# Minibinder design against a phospholipase D family protein

The target is a phospholipase D family protein from Burkholderiaceae.

Target sequence: MLKTIASAKRTIRVSAYVFTSREVARALAQAKARGVDVAVAVDARENLSGPARGASAVALSMLLRVGIPVRTIDAFAIHHDKTVTVDGETVQTGSFNFSAAAARKNSEDVLVLWNCPAIAQAYTAHWQSRWVQGTPYRARGES

Starting binder sequence: GKIKFTVKRDGVKIELDENGNVSVTYDPKINFKIEIYYIPEPLKDEKKIKEFKERIERVLKYL

The predicted pose of the binder on its target:
Amino acid sequence: MLKTIASAKRTIRVSAYVFTSREVARALAQAKARGVDVAVAVDARENLSGPARGASAVALSMLLRVGIPVRTIDAFAIHHDKTVTVDGETVQTGSFNFSAAAARKNSEDVLVLWNCPAIAQAYTAHWQSRWVQGTPYRARGES
Amino acid sequence: GKIKFTVKRDGVKIELDENGNVSVTYDPKINFKIEIYYIPEPLKDEKKIKEFKERIERVLKYL
Repeated sequence: MLKTIASAKRTIRVSAYVFTSREVARALAQAKARGVDVAVAVDARENLSGPARGASAVALSMLLRVGIPVRTIDAFAIHHDKTVTVDGETVQTGSFNFSAAAARKNSEDVLVLWNCPAIAQAYTAHWQSRWVQGTPYRARGES
Repeated sequence: GKIKFTVKRDGVKIELDENGNVSVTYDPKINFKIEIYYIPEPLKDEKKIKEFKERIERVLKYL
């Protein structure tokens, strides 16, 4: 996951269910610092009111702090997408959430497709269809 | 060992065997790369295997 984000030169589009990984948040912030256009969509319920909301607030605030736009998606009961699309040509998709702990124990898979513009454009279009329905995420309380 | 599934599309073949080994084979003209990370414990979780196959099929559909 971090290799894909580190490779970004122009754009990163993230679809996540639960987002609590400070390591991933740091990698995205570093890409933003390099001038990469980063945007993140997450499930509304799991990140705003679920049992992980405290850890989610920490990780997502790291993104907001550097100017990365974050939107919550609640147009569907659950936003289960777990994808990263990079530079309009690379797609990472898999079965695990964007959390440090979840990927260690269960059968999980991750596919990374490098240099695949047609696939990346399809995934970007899917991401965009959710993004336009999203609500901007705000840090809890005053800045 | 026995093959759990094979997916072939547009010059790419992806196979999962019963030991959890994943292989990717390309026709000579293919100029993109697919990396696959699969953590197969337990391999008897048929729901997880089905989801993995479906994800591969969905991704390759856009080739």

All structures and binding outcomes described here are computed, not measured.

1. K33A and E35Y change strand 4 of the starting binder, the initial reference. K33 shares a backbone hydrogen bond with target W114 and lies against it. E35 pairs with the target's V112 backbone, forms a salt bridge with its K3, and both touches and hydrogen-bonds to its W114. As a result of these changes, much predicted affinity is lost. No reliable bound model emerges; losing the glutamate's polar contacts and the lysine's packing may both contribute.

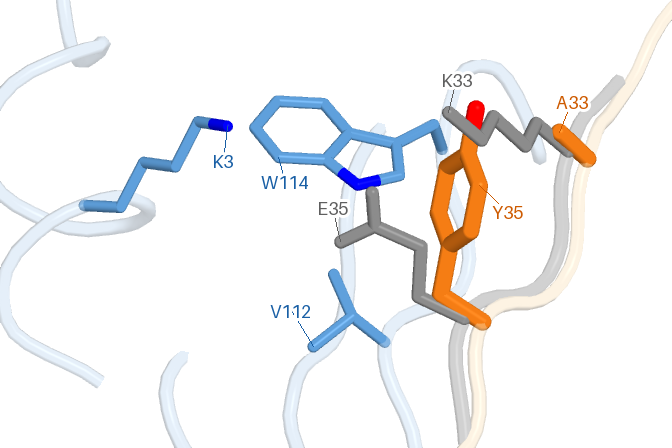
E35Y and K33A, with old side chains in gray, new ones in orange, and target K3, V112 and W114 in blue. Dashes in these pictures mark polar contacts in a single prediction; only those that persist from model to model count as bonds in the text.

2. K33M, I34V and Y38F alter the same strand, where K33 meets target W114, I34 rests on target L113, and Y38 grazes target E108 and D109. This mutant is a keeper: it is predicted to bind better and becomes the reference. M33 and V34 preserve the old contacts, F38 settles against target D109, and binder I36 and V59 replace F52 and R55 on target L111. The more hydrophobic M33 and F38 may pack better, though no change is isolated.

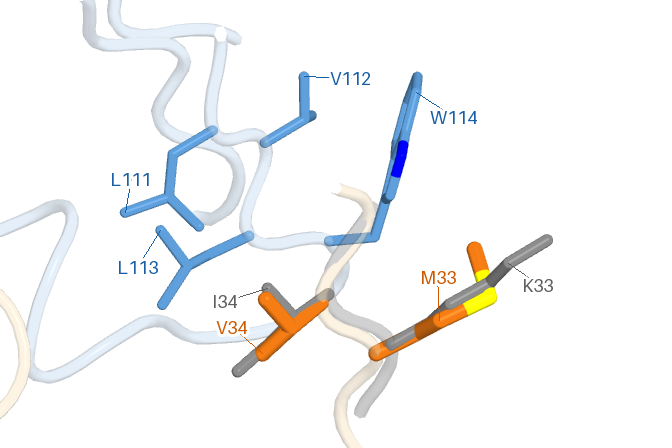
K33M and I34V beside target L111, V112, L113 and W114.

3. V34T, Y37Q and P40A replace residues touching target L113, V110 and S107, respectively; Y37 also pairs with target V110 through the backbone. The mutant is expected to bind far more weakly than the reference. Its placement is uncertain, but polar threonine and glutamine plausibly suit the target's leucine and valine poorly.

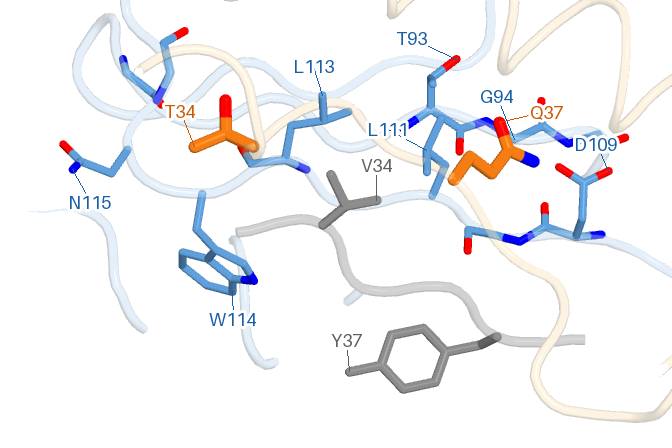
Y37Q and V34T laid onto the reference's pose, near target residues including V110, L111 and L113.

4. Y37A, K48V and L63I span the binder's strand, helix and terminus. Y37 lies on target V110, K48 forms a salt bridge with target E108, and L63 touches target I119. Here is what the changes do: they sharply lower predicted affinity. There is no dependable complex to inspect. Alanine offers little packing surface and valine cannot form a salt bridge, so either could be costly.

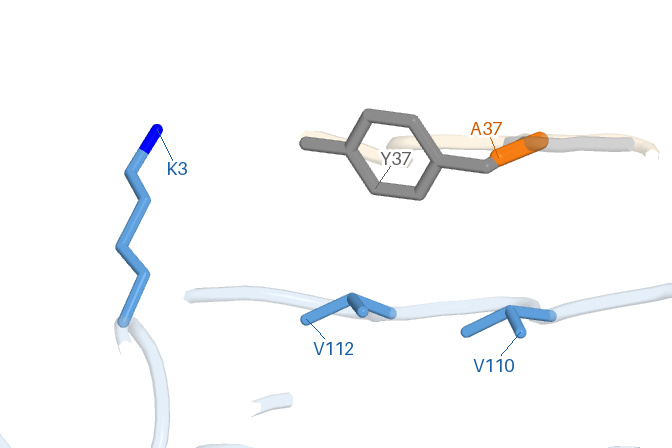
Y37A with target K3, V110 and V112.

5. K4R, V22A and L43I affect binder strand 1, strand 3 and a loop, at positions with no lasting target contact. Note that these changes improve predicted affinity, and all carry into the new reference. R4 and A22 remain off the interface, while I43 brushes target S107. Binder F52 and R55 return to target L111 as V59 leaves it, and R55 gains a salt bridge to target D81. The benefit may be indirect, through the seating of the helix.

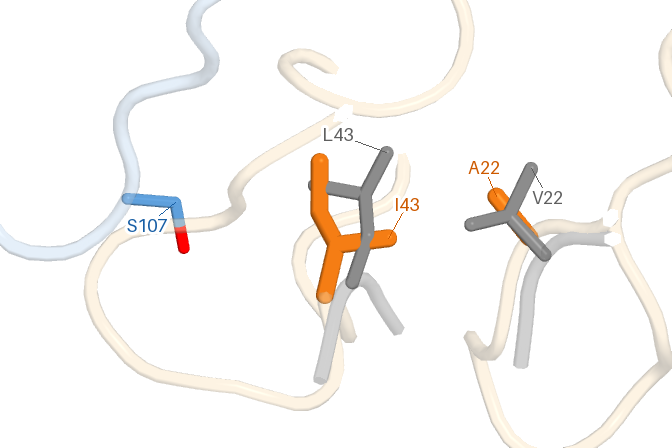
L43I and V22A, shown with target S107.

6. F32G and Y62L remove aromatic rings from the binder. Loop residue F32 covers target N115 and C116, and helix residue Y62 sits against target I119, A122 and Y123. As a result, computed affinity falls steeply. L62 keeps the same partners, but G32 only skims target W114, N115 and C116. Lost packing and a floppier loop are likely causes, although the smaller leucine may contribute.

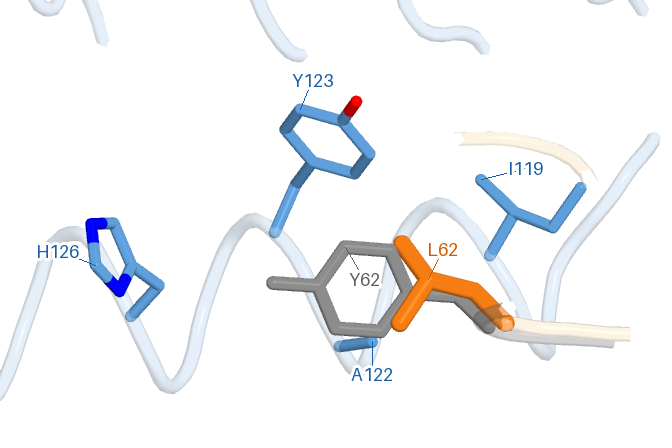
Y62L against target I119, A122, Y123 and H126.

7. E35F, I36V and F38L all fall in binder strand 4. E35 hydrogen-bonds to the target's V112 backbone and W114, I36 touches target L111, and F38 touches target D109. This mutant is one to drop, with far worse predicted binding. No trustworthy pose is found. Phenylalanine cannot reproduce the glutamate's side-chain hydrogen bond, and the shorter valine may lose packing.

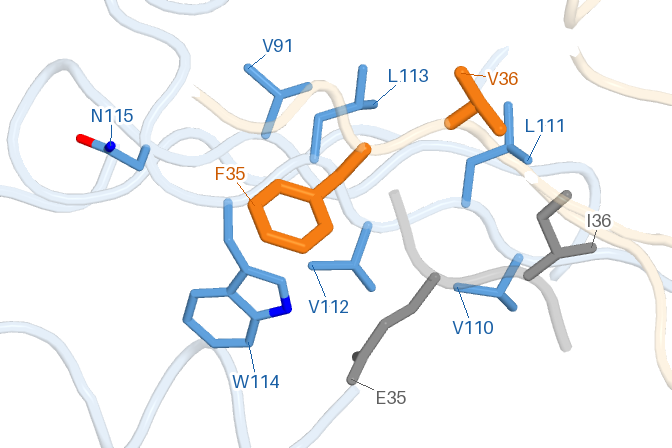
E35F and I36V overlaid on the reference's pose, with target residues including L111, V112 and W114.

8. F32W, M33I and F52N replace the binder's contacts with target N115 and C116, target W114, and target D109 and L111, respectively. The mutant is expected to show much weaker binding than the reference. Its contacts cannot be assigned. Asparagine probably removes useful hydrophobic surface from the helix, and tryptophan may fit the loop site poorly.

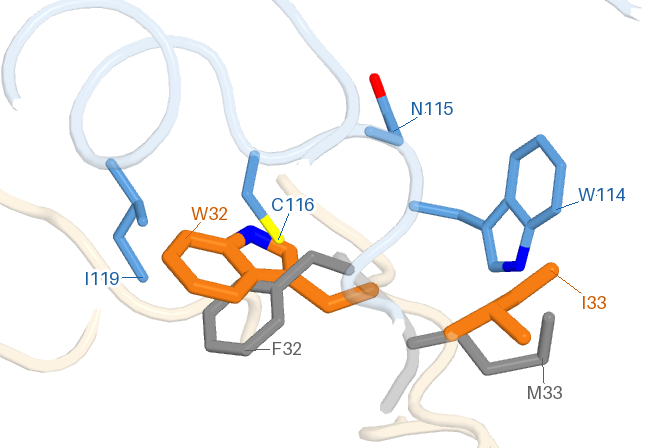
F32W and M33I near target W114, N115, C116 and I119.

9. S23T, P40N and D45L involve binder strand 3 and the loop after strand 4. S23 has no persistent target contact, P40 grazes target N106 and S107, and D45 grazes target S107. Their effect on this binder is a large drop in predicted affinity. The bound arrangement is unresolved, and the old contacts do not explain the loss. Proline or aspartate may help shape the loop.

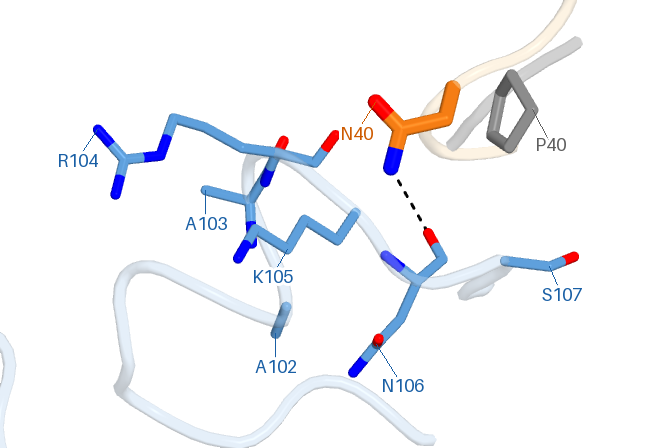
P40N beside the target stretch from A102 to S107.

10. M33K and V34I restore the starting residues facing target W114 and L113, while R55T changes the helix. R55 forms salt bridges with target D81 and D109 and lies across target T93, G94, S95 and L111. Note that this combination weakens predicted affinity. K33 and I34 keep their positions' contacts, but T55 scarcely reaches target T93 and L111, and binder F52 and I56 leave that leucine. Threonine may be too short, though the reversions could also matter.

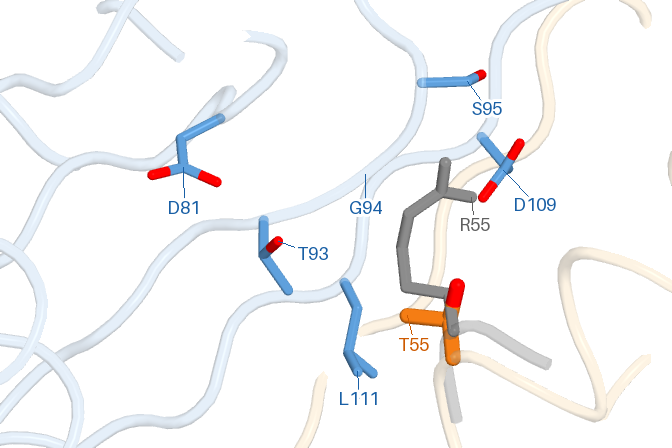
R55T among target D81, T93, G94, S95, D109 and L111.

11. F32P and K48E replace the ring on target N115 and C116 and the lysine that now rests on target S107. With these changes, a great deal of predicted affinity is lost. P32 retains only target C116, and E48 makes glancing contact. Binder N31 loses its backbone hydrogen bond to target N115, and R55 and R58 lose their bridges to target D81. Proline may distort the loop, while glutamate may be repelled by target E108 and D109.

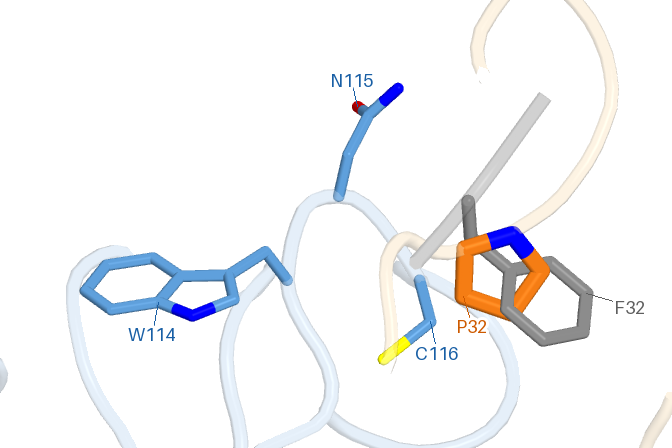
F32P next to target W114, N115 and C116.

12. Y37M, P40A and I56M alter a strand residue on target V110, a loop residue brushing target N106 and S107, and a helix residue on target L111. The mutant is a discard, predicted to bind far worse. Modelling yields no convincing complex. As in mutant 3, binder Y37 and P40 go together, so lost ring packing cannot be separated from lost loop rigidity.

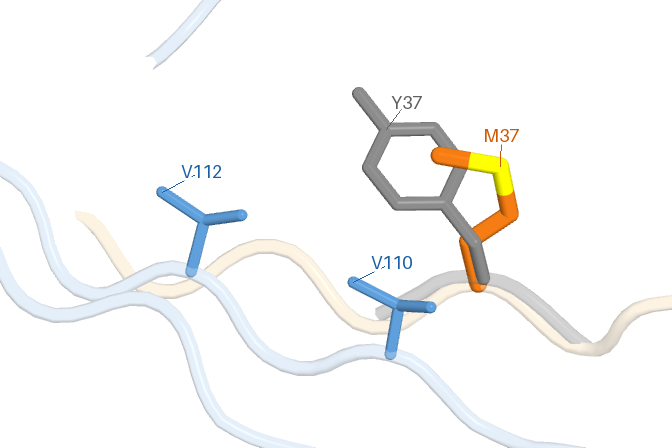
Y37M with target V110 and V112.

13. K48F and R58K change the binder helix, where K48 touches target S107 and R58 forms a salt bridge with target D81. Binding is expected to be far weaker than for the reference. F48 still meets target S107, but K58 makes no stable contact, and binder R55 also loses target D81. Poorer charge pairing with this acidic region is a likely reason.

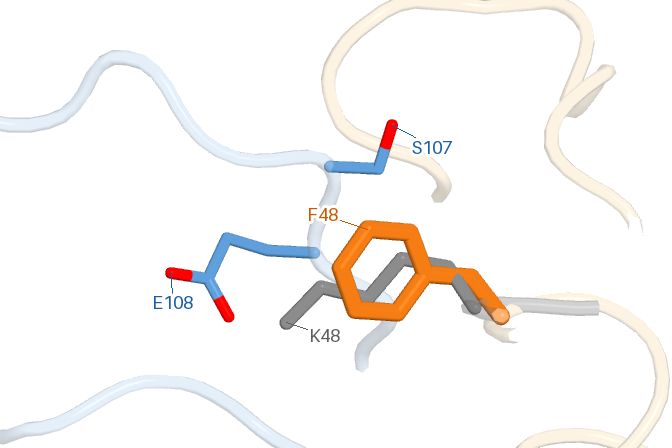
K48F beside target S107 and E108.

14. N31H, F32K and Y37L affect binder strand 4 and the loop before it. N31 has a backbone hydrogen bond to target N115, F32 covers target N115 and C116, and Y37 lies on target V110. Here the changes lower computed affinity by a wide margin. New contacts cannot be read with confidence. The loss of both rings may be responsible, in line with earlier mutants at these positions.

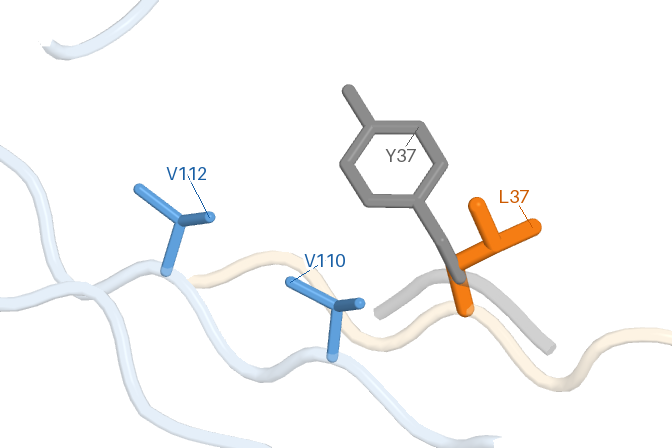
Y37L near target V110 and V112.

15. E35D and F38L shrink side chains on binder strand 4. E35 pairs with the target's V112 backbone and both touches and hydrogen-bonds to its W114; F38 rests on target D109. Note that predicted affinity stays about as it is, so the reference stands. D35 keeps the hydrogen bonds without the packing, and L38 still meets target D109. Those retained contacts seem sufficient, suggesting that F38L is not the main problem in mutant 7.

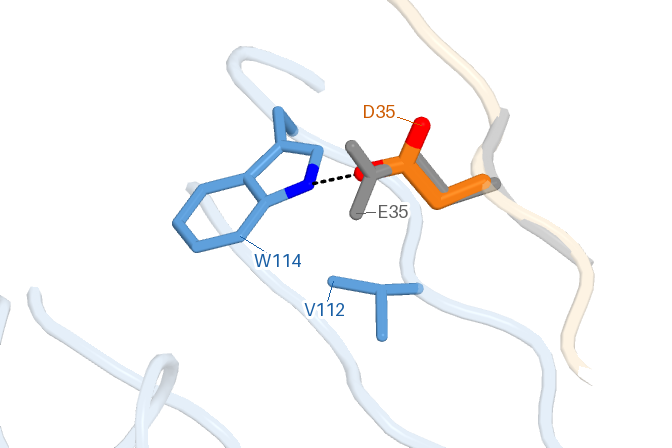
E35D with target V112 and W114.

16. I39Y, R55Q and R58Y replace a strand residue paired with the target's E108 backbone and the helix arginines that bridge to target D81; R55 also bridges to target D109. As a result, predicted affinity declines greatly. Y39 keeps the pairing and reaches target K105, Q55 hydrogen-bonds to target T93, and Y58 takes over target Y123 from binder Y62. These contacts apparently cannot offset the lost salt bridges and the departure of binder I36 and F52 from target L111.

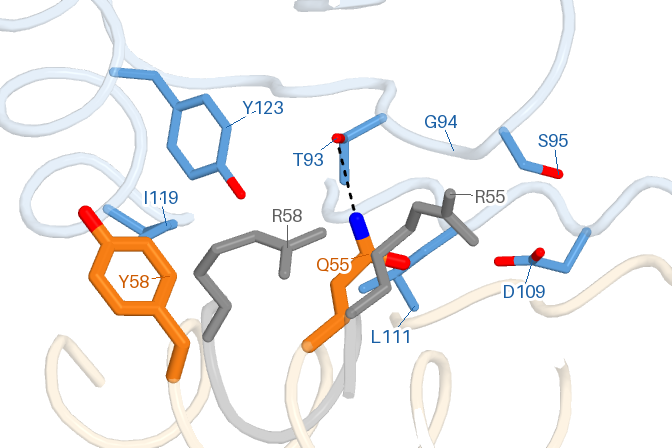
R55Q and R58Y with target residues including T93, D109, L111 and Y123.

17. K48R and R55L change the binder helix. K48 touches target S107, while R55 bridges to target D81 and D109 and lies over target T93, G94, S95 and L111. This mutant is a keeper, with better predicted binding, and becomes the reference. R48 hydrogen-bonds to target S107 and takes over the bridge to target D109, while L55 rests on target T93. Binder Y37 gains a hydrogen bond to the target's M1 backbone, and other packing shifts. Arginine at 48 may supply the charge that frees position 55 to be hydrophobic, but neither change is tested alone.

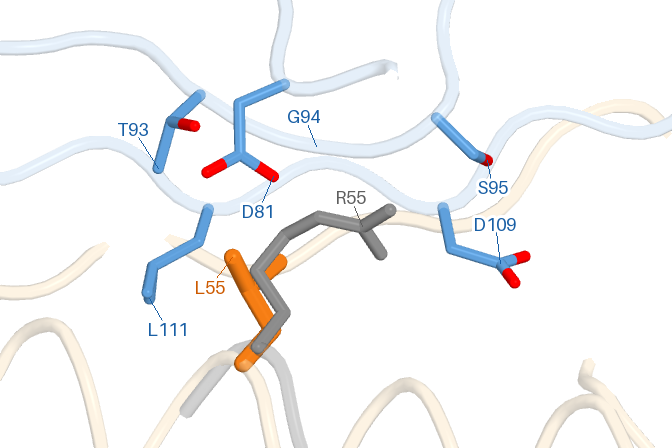
R55L among target D81, T93, G94, S95, D109 and L111.

Mutant 17 is the best design overall. It carries K4R, V22A, K33M, I34V, Y38F, L43I, K48R and R55L, has a confidently modelled interface, and is predicted to bind far better than the starting binder.

Final sequence: GKIRFTVKRDGVKIELDENGNASVTYDPKINFMVEIYFIPEPIKDEKRIKEFKELIERVLKYL

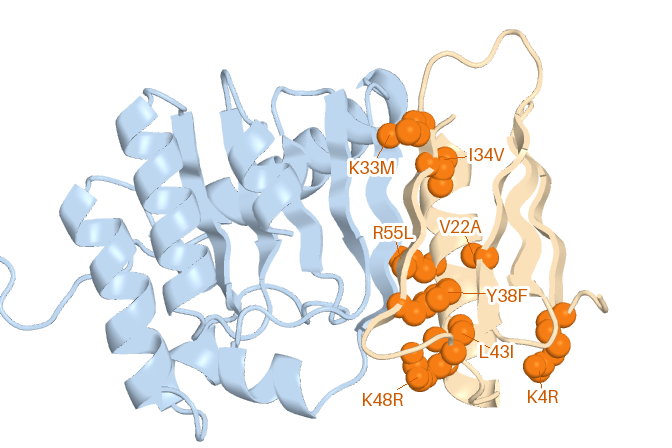
The final complex, with the target in pale blue, the binder in pale orange, and side chains that differ from the start as orange spheres.

The predictions favor a binder strand that pairs with the target's strand, joining the backbones of binder 33, 35, 37 and 39 to target W114, V112, V110 and E108. The preferred side chains are hydrophobic at binder 33, 34, 36 and 38, acidic at 35 to hydrogen-bond with target W114, and tyrosine at 37 over target V110. Just before the strand, phenylalanine at 32 covers target C116.

On the binder helix, they favor arginines at 48 and 58 for target D109 and D81. Binder F52, L55, V59 and Y62, with terminal L63, supply hydrophobic packing across target T93, L111, L113, I119 and Y123; leucine at 55 is supported only alongside R48.

The predictions discourage replacing binder F32, Y37 or P40, putting an aromatic residue at 35, removing the positive charge at 48, or using a neutral polar residue at 55. Because these changes always come with others, each warning is an inference from combined effects.